Side-chain substitutions in a nanobody against a molybdopterin synthase sulfur carrier subunit

The target was the molybdopterin synthase sulfur carrier subunit from Chloroflexota, possibly a single domain of it: MGGIRVLDITVLYFAAYREQSGKTTEKFSLTEASILSDLIDTVLKSHPQIKCSKDRMVAAVNEEYQLHNYPLKNGDMVALIPPVSGGQINQE

The starting binder was a nanobody (VHH) of 120 residues: EVQLAESGGGLVEPGGSLRLSCAASGRSISRAIMGWGRQAPGKQRELVATILINGITDYVDSVKGRFTISRDNAKNTVYLQMNSLKPEDTAVYYCNAEYVGRGGTIYDSWGQGTQVTVSS

Folding the sequences together gives this model.
Amino acid sequence: MGGIRVLDITVLYFAAYREQSGKTTEKFSLTEASILSDLIDTVLKSHPQIKCSKDRMVAAVNEEYQLHNYPLKNGDMVALIPPVSGGQINQE
Amino acid sequence: EVQLAESGGGLVEPGGSLRLSCAASGRSISRAIMGWGRQAPGKQRELVATILINGITDYVDSVKGRFTISRDNAKNTVYLQMNSLKPEDTAVYYCNAEYVGRGGTIYDSWGQGTQVTVSS
Repeated sequence: MGGIRVLDITVLYFAAYREQSGKTTEKFSLTEASILSDLIDTVLKSHPQIKCSKDRMVAAVNEEYQLHNYPLKNGDMVALIPPVSGGQINQE
Repeated sequence: EVQLAESGGGLVEPGGSLRLSCAASGRSISRAIMGWGRQAPGKQRELVATILINGITDYVDSVKGRFTISRDNAKNTVYLQMNSLKPEDTAVYYCNAEYVGRGGTIYDSWGQGTQVTVSS
């Protein structure tokens, strides 16, 4: 019973998220029909040291910031990027 | 790529209110993190309010409960409602946009600023 399709997703960690995850990139396999929210859940579970609540995590897919209901497709590259502005207000 | 034009600044007495507007052009703000920063004389610019693409807001402690950031993506405009103003709020206020641009580069754009003066 092979043949269950998965999405192969590459996460790119930037700035503080690179430090907190200990990685520059990481590959994840998600079930078909996964959305960005599902990936973010998986990332935060894998890296509890990342200091960002799920609702506030900013991610770029296909060179755009995307809402968390964005449907992923196989081969997507997801950049997790802390805001570059001085002082991150949304983290206390 | 994006141009930001602030308005609504002025002179106000302590306890008063002002509403700042930031009109964006050249690019839609619907996929941008928007914010307001301020720079008092002799100090570095500091972000005081941000609003994410999903509408979640955040504020520095010194303005919480007094300032409210909002966005109207249909008008390509961001607002800062400032209530209960104090002399220490005196600064030039700048609109900020952070977005992904060409080639995946993160852009951090600022407007020209609008002066807010709170003086008794």

The site comprised the target's helical residues D55 and R56, strand residues V58 and I81, the loop from E63 to L67, and a tail running through V84 to I89. The binder's CDR1 lay near target E64 and Y65, CDR2 reached D55, R56 and Y65 to L67, and CDR3 covered E63 to Y65, I81 and V84. Residues are numbered sequentially along each chain, not by an antibody scheme.

All structures and outcomes here were computed, and none was measured. Each design was compared with the parent sequence, meaning the best one so far, and its substitutions were carried forward only if it ranked higher.

1. The first design combined D58E in CDR2 with I106L in CDR3. Binder D58 had formed a salt bridge with target R56 and rested against I89, while binder I106 lay on target Y65 and I81. The design scored below the parent sequence. E58 only grazed R56, and L106 made little contact with Y65 or I81. The salt bridge to target E64 also passed from binder R27 to R31. Both substitutions preserved chemical character, so altered length or branching probably spoiled the fit.

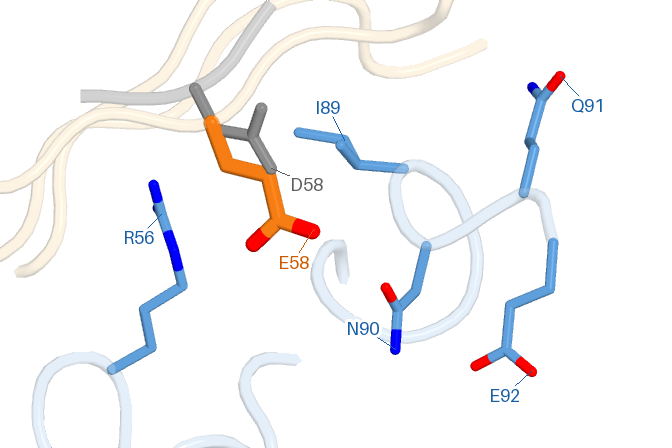
D58E near target R56 and I89, with the old side chain gray, the new one orange and target residues blue. Only one of the repeated predictions is pictured each time, with dashes for its possible hydrogen bonds; only those that persist from model to model count as bonds in the text.

2. N54V in CDR2 was paired with E98Q in CDR3. Binder N54 had hydrogen-bonded to the backbone of target D55, and binder E98 had hydrogen-bonded to target Y65 and touched V84. The pair was predicted to diminish binding greatly. No reliable pose emerged, so new contacts could not be assigned. Valine has no side-chain hydrogen-bonding group and glutamine lacks glutamate's charge, so two polar anchors may have weakened together.

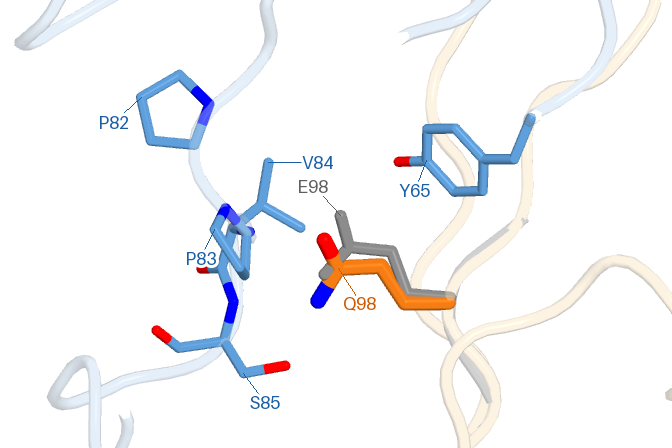
E98Q laid onto the earlier design's pose, near target Y65 and V84.

3. Next came R27Q in CDR1 and Y59W in CDR2. Binder R27 had made a salt bridge with target E64, whereas binder Y59 merely brushed target I89. This design ranked lower than the parent sequence. Q27 had no lasting contact with the target, and W59 settled against target Q91. A new contact near the end of the target's chain may have been poor compensation for the lost charge pair.

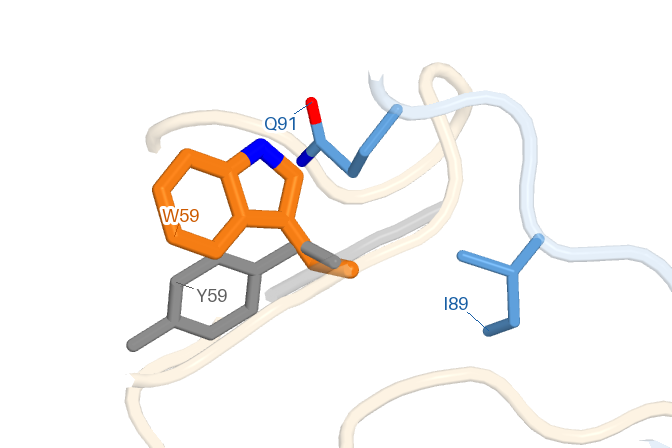
Y59W with target I89 and Q91.

4. E98Y alone replaced the CDR3 glutamate that bonded to target Y65 and touched V84. It was predicted to diminish binding. The tyrosine lay against target G86 and G87 instead. Binder L52 gained contact with target V58, and binder G103 a backbone hydrogen bond to target E63, but binder T57 lost its backbone bond to target R56 and binder V100 left target E64. The ring probably could not replace the carboxylate as a partner for Y65.

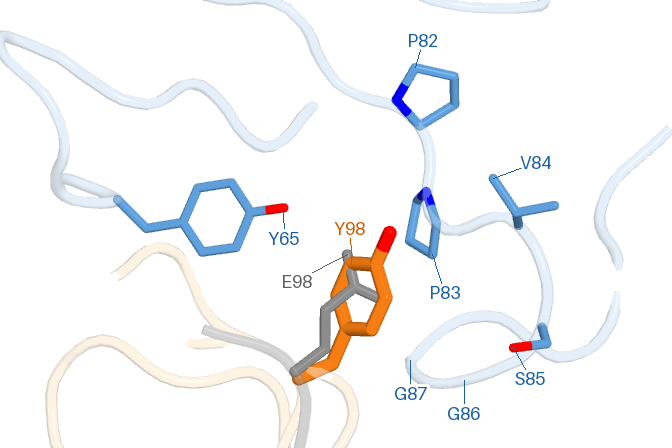
E98Y among target Y65, V84, G86 and G87.

5. G104N added a side chain in CDR3, where glycine had only skimmed target E63. The design scored above the parent sequence and replaced it. N104 lay against target F14 and A79, both on strands. Binder R31 gained a hydrogen bond to target Q66, binder V100 reached target A60, and the backbone of binder G103 bonded to target E63, although binder R27 and V100 both lost hold of target E64. Asparagine probably helped by covering unused surface and settling the loop.

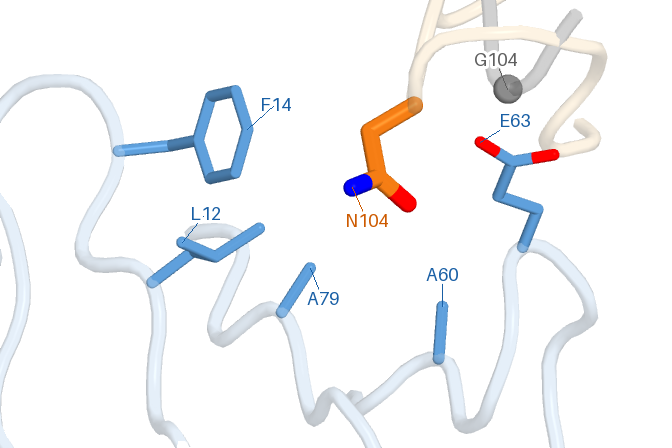
G104N with target F14, E63 and A79.

6. Y99F and V100F changed adjacent CDR3 positions. Binder Y99 had just grazed target Y65, and binder V100 had rested on target A60, E63 and Y65. Together they were predicted to boost binding, and both entered the parent sequence. F99 remained peripheral, but F100 kept valine's partners and added target F14, E64, A79 and I81. Binder N104 withdrew from F14 and A79, binder E98 left target V84, and the framework's E46 and W110 met target G87 and I89, respectively. An aromatic ring plausibly suited this largely nonpolar patch, though the gain could not be assigned to either substitution.

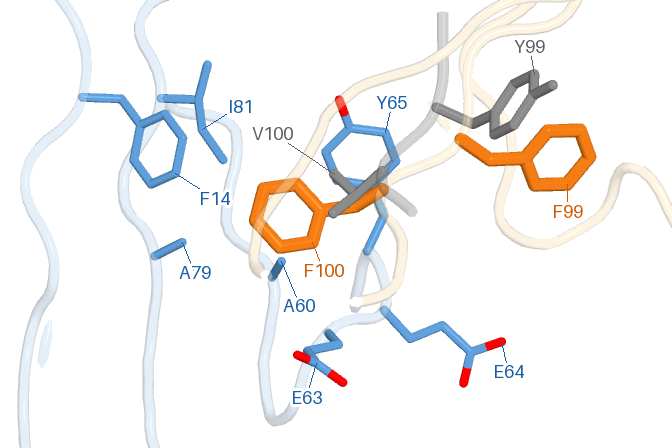
V100F and Y99F with target F14, A60, Y65, A79 and I81.

7. R102S shortened a CDR3 residue that had only fleeting contact with target E63. The design ranked level with the parent sequence and was not kept. Serine touched E63 just as lightly. Although arginine and glutamate carry opposite charges, they had formed no salt bridge here, so there was probably little to lose.

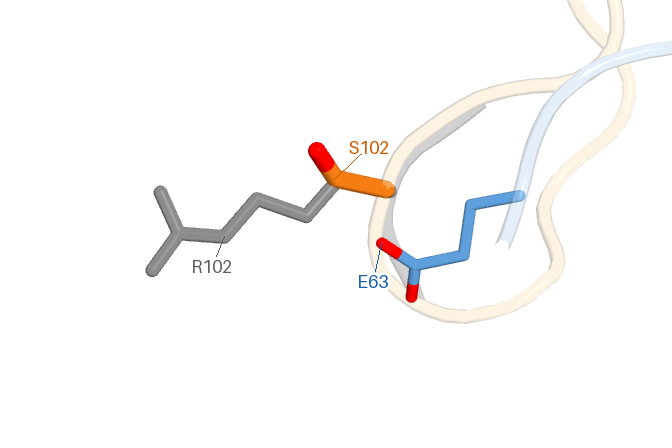
R102S beside target E63.

8. R31T in CDR1 accompanied N104K in CDR3. Binder R31 had leaned on target E64 and hydrogen-bonded to Q66, while binder N104 now only brushed target L12, F14 and E63. The design scored far below the parent sequence. T31 touched and hydrogen-bonded to E64 but no longer bonded to Q66, and K104 lay against target L12 and M77. Binder F100 lost contact with E64, and binder G103 lost its bond to E63. Threonine's short reach, or a lysine charge beside nonpolar residues, could have outweighed the new contacts.

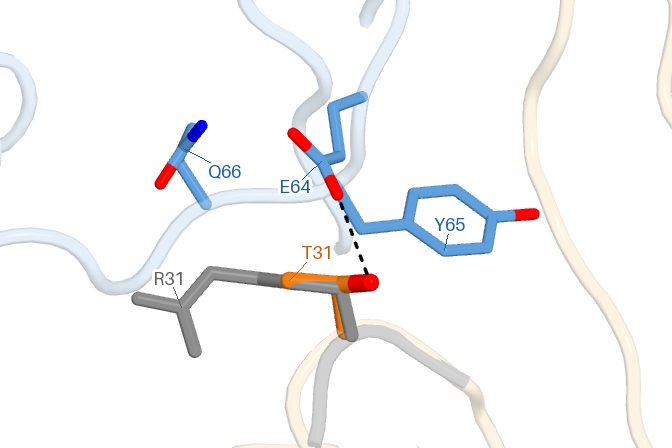
R31T with target E64, Y65 and Q66.

9. D58S altered a CDR2 aspartate that, in the current parent sequence, only skirted target R56, S85 and G86. Predicted binding was essentially unchanged, and the substitution was dropped. S58 hydrogen-bonded to R56, while binder L47 lost contact with target I89. With the original salt bridge already absent, this position apparently had no need of a negative charge.

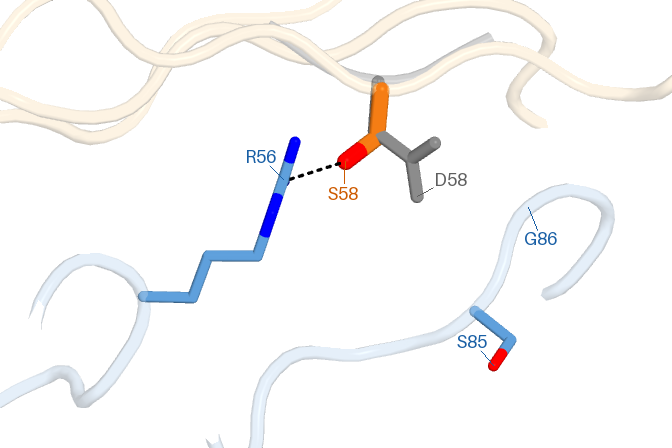
D58S with target R56, S85 and G86.

10. L52Y and I56E both fell in CDR2. Binder L52 had rested on target R56 and V58, and binder I56 on target D55 and R56. The result ranked lower than the parent sequence. Y52 lay against target V58 and P83 and hydrogen-bonded to the backbone of V84, but E56 hardly met D55 or R56. Binder D58 regained its salt bridge to R56, whereas binder T57 lost its backbone bond there and binder E46 left target G87. Removing nonpolar cover from the helix, and placing a carboxylate near D55, may have cost more than the tyrosine supplied.

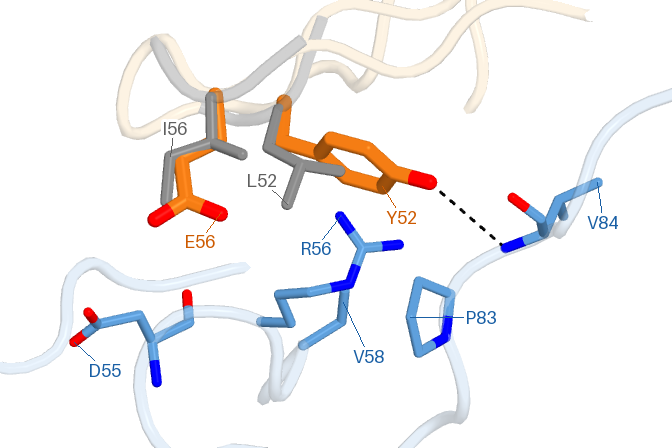
L52Y and I56E with target D55, R56, V58, P83 and V84.

11. I56L in CDR2 was combined with T105R in CDR3. Binder I56 had lain on target D55 and R56, and binder T105 had no persistent target contact. This design ranked higher and became the parent sequence. L56 kept the same partners, and R105 likewise made no lasting contact, so the contacts did not explain the gain. Leucine may have fitted the helix better, or arginine may have acted indirectly.

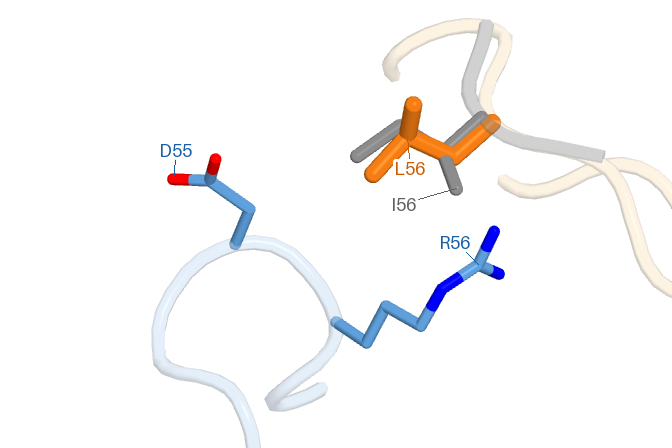
I56L against target D55 and R56.

12. N54D in CDR2 came with F99Y in CDR3. Binder N54 had bonded to the backbone of target D55, and binder F99 had lightly touched target Y65. The substitutions were predicted to diminish binding. D54 lost the bond and only grazed target L67, Y99 remained marginal, and binder L52 moved from target R56 to V58. Unlike asparagine, a charged aspartate side chain cannot donate a hydrogen bond, and it may also have been repelled by D55. The restored tyrosine could have contributed as well.

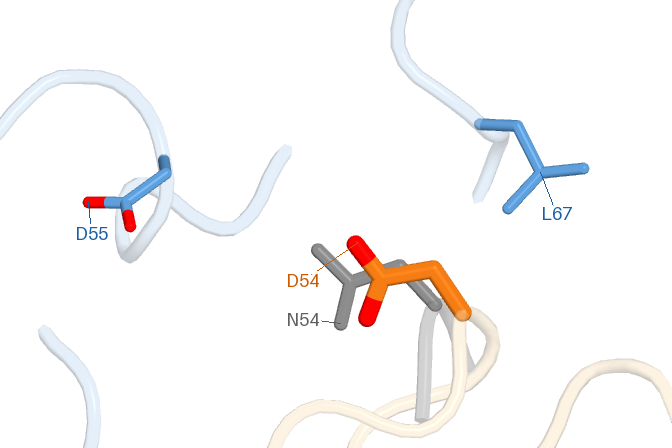
N54D with target D55 and L67.

13. F99W and G101A enlarged two CDR3 residues that had only brushed target Y65 and E63, respectively. The design scored below the parent sequence. The replacements touched those residues just as faintly. Binder R31 gained a hydrogen bond to the backbone of Y65 and binder R102 met E63, while binder N104 lost the contact it had by now made with target L12. These shifts offered no clear explanation, though added bulk might have strained the loop.

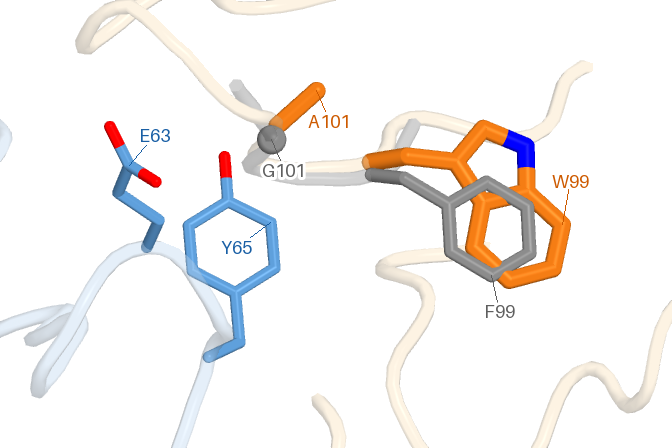
F99W and G101A with target E63 and Y65.

14. L56I and F100V restored two starting residues. Binder L56 had covered target D55 and R56, and binder F100 had spanned target F14, A60, E63 to Y65, A79 and I81. The reversions ranked lower than the parent sequence. I56 kept the same partners, but V100 retained only A60, E63 and Y65. Binder N104 moved from target L12 to F14 and A79, and binder L52 gained target V58. Either the smaller footprint at position 100 or the different branching at position 56 could have been responsible.

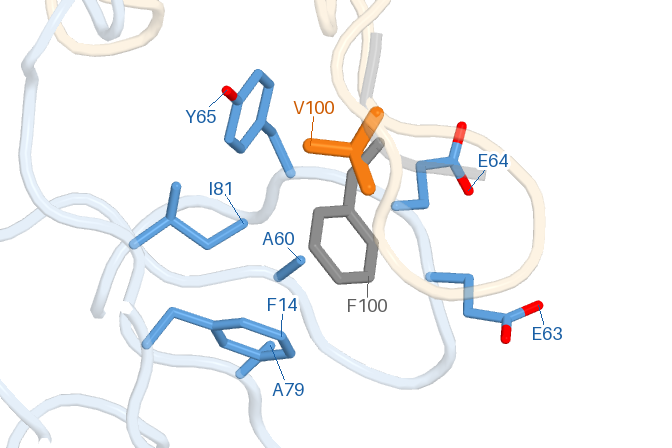
F100V with target F14, A60, Y65, A79 and I81.

15. I53P in CDR2 was joined by I106F in CDR3. Binder I53 had lain along target Y65, Q66 and L67, while binder I106 by now only skimmed target Y65 and I81. A large loss of binding was predicted. P53 kept just a faint touch on L67, and F106 pressed against I81. Binder R31 formed a salt bridge with target E64 and binder L52 reached target V58, but binder E98 no longer rested on Y65, nor F100 on E64. Proline probably stripped cover from the target loop and constrained the CDR2 backbone, though the phenylalanine may also have crowded its neighbors.

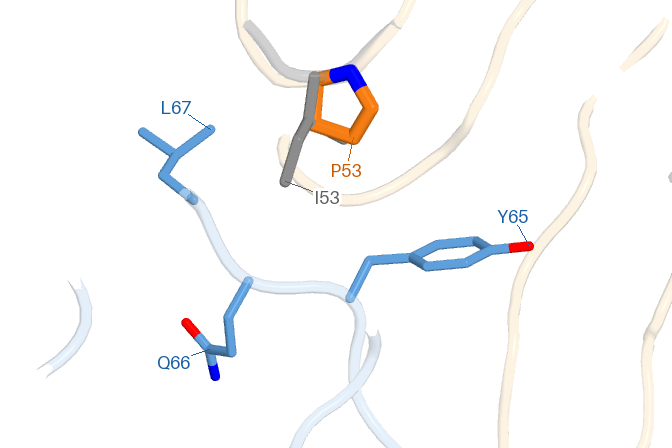
I53P with target Y65, Q66 and L67.

16. F100N alone put a small polar residue in CDR3, in place of the ring spanning target F14, A60, E63 to Y65, A79 and I81. The design scored about even with the parent sequence and was not adopted. N100 touched only A60, E63 and Y65. Binder N104 again moved from target L12 to F14 and A79, and binder L52 gained target V58. The ring was thus dispensable, perhaps because N104 covered part of the vacated patch. Valine had made the same contacts in design 14, so the smaller footprint alone was unlikely to explain that design's decline.

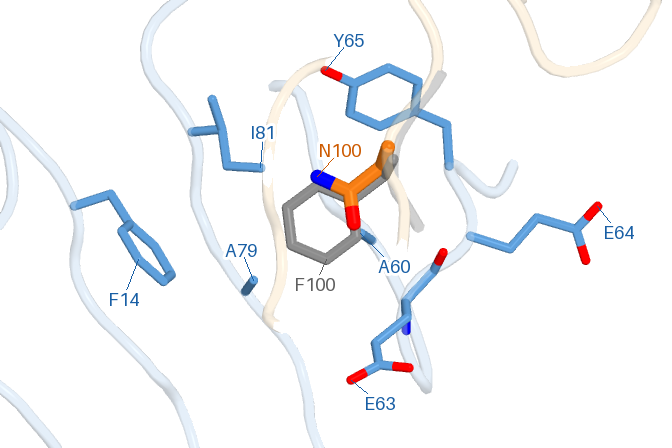
F100N with target F14, A60, E63, Y65 and A79.

17. R31P in CDR1 was tested with N104S in CDR3. Binder R31 had touched target E64 and bonded to Q66, and binder N104 had rested on target L12. The combination was predicted to diminish binding. P31 stayed against E64 without bonding to Q66, and S104 scarcely reached target L12 or F14. Both replacements were probably too short to preserve the earlier interactions.

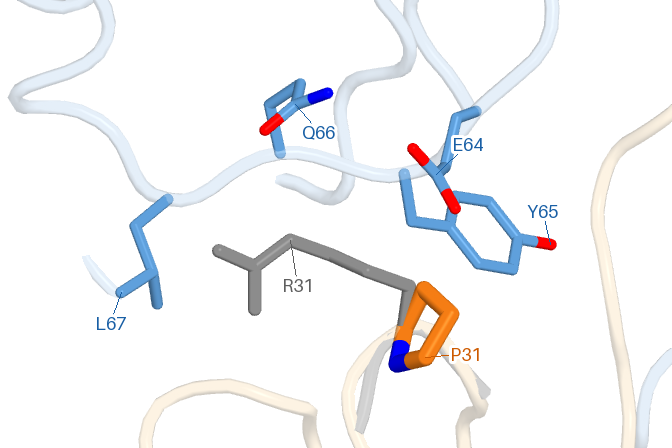
R31P with target E64 and Q66.

18. I106Y and D108L both altered CDR3. Binder I106 had grazed target Y65 and I81, and binder D108 had no consistent target contact. The design ranked far lower than the parent sequence. The pose shifted, leaving Y106 in faint contact with Y65 and L108 with target G86 and G87. Binder L47 met target G86, binder L52 met target V58, and the backbone of binder N104 bonded to target E63. The bulky tyrosine or the loss of aspartate may have reshaped CDR3 and displaced the binder.

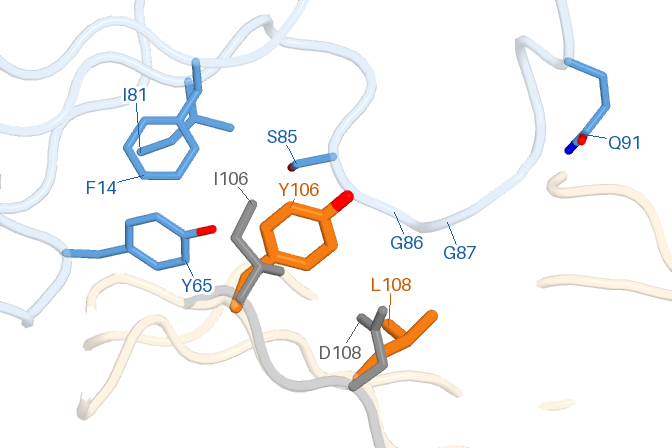
I106Y and D108L with target Y65, I81, G86 and G87.

Design 11 was the best overall. It carried I56L, Y99F, V100F, G104N and T105R, ranked far higher than the starting binder, and had a confidently predicted interface. Its sequence was: EVQLAESGGGLVEPGGSLRLSCAASGRSISRAIMGWGRQAPGKQRELVATILINGLTDYVDSVKGRFTISRDNAKNTVYLQMNSLKPEDTAVYYCNAEFFGRGNRIYDSWGQGTQVTVSS

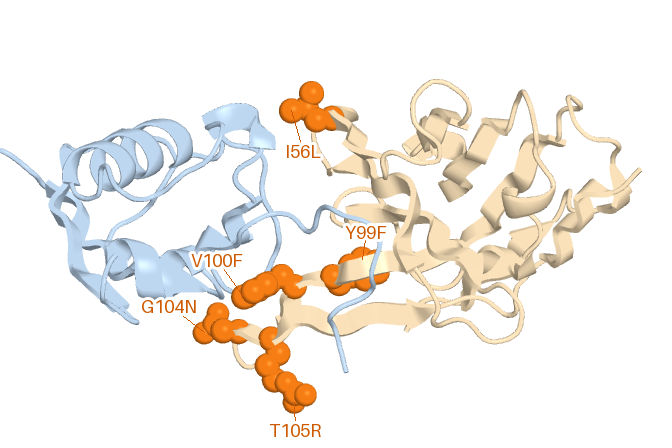
The final complex, with the target pale blue, the binder pale orange and side chains that differ from the start as orange spheres.

The predictions favored a binder that surrounded target Y65, with I33 and I53 as nonpolar cover and E98 as a hydrogen-bonding partner, while the long side chain of R31 reached target E64 and Q66. At the target's D55 and R56, they favored aliphatic residues at binder positions 52 and 56, a side-chain donor at N54, and the backbone bond from T57. Over the target's strands they favored asparagine at binder position 104, with phenylalanine or asparagine at 100 and the backbone of G103 bonded to target E63. Binder positions 58 and 102 tolerated serine.

The predictions disfavored tyrosine at binder position 98. They also went against designs with acidic residues at 54 or 56, proline at 53, shorter residues at 31, lysine or serine at 104, or replacements for I106, although each of these came with a second substitution. New contacts were seldom enough to raise a design's rank when established hydrogen bonds or nonpolar cover were lost.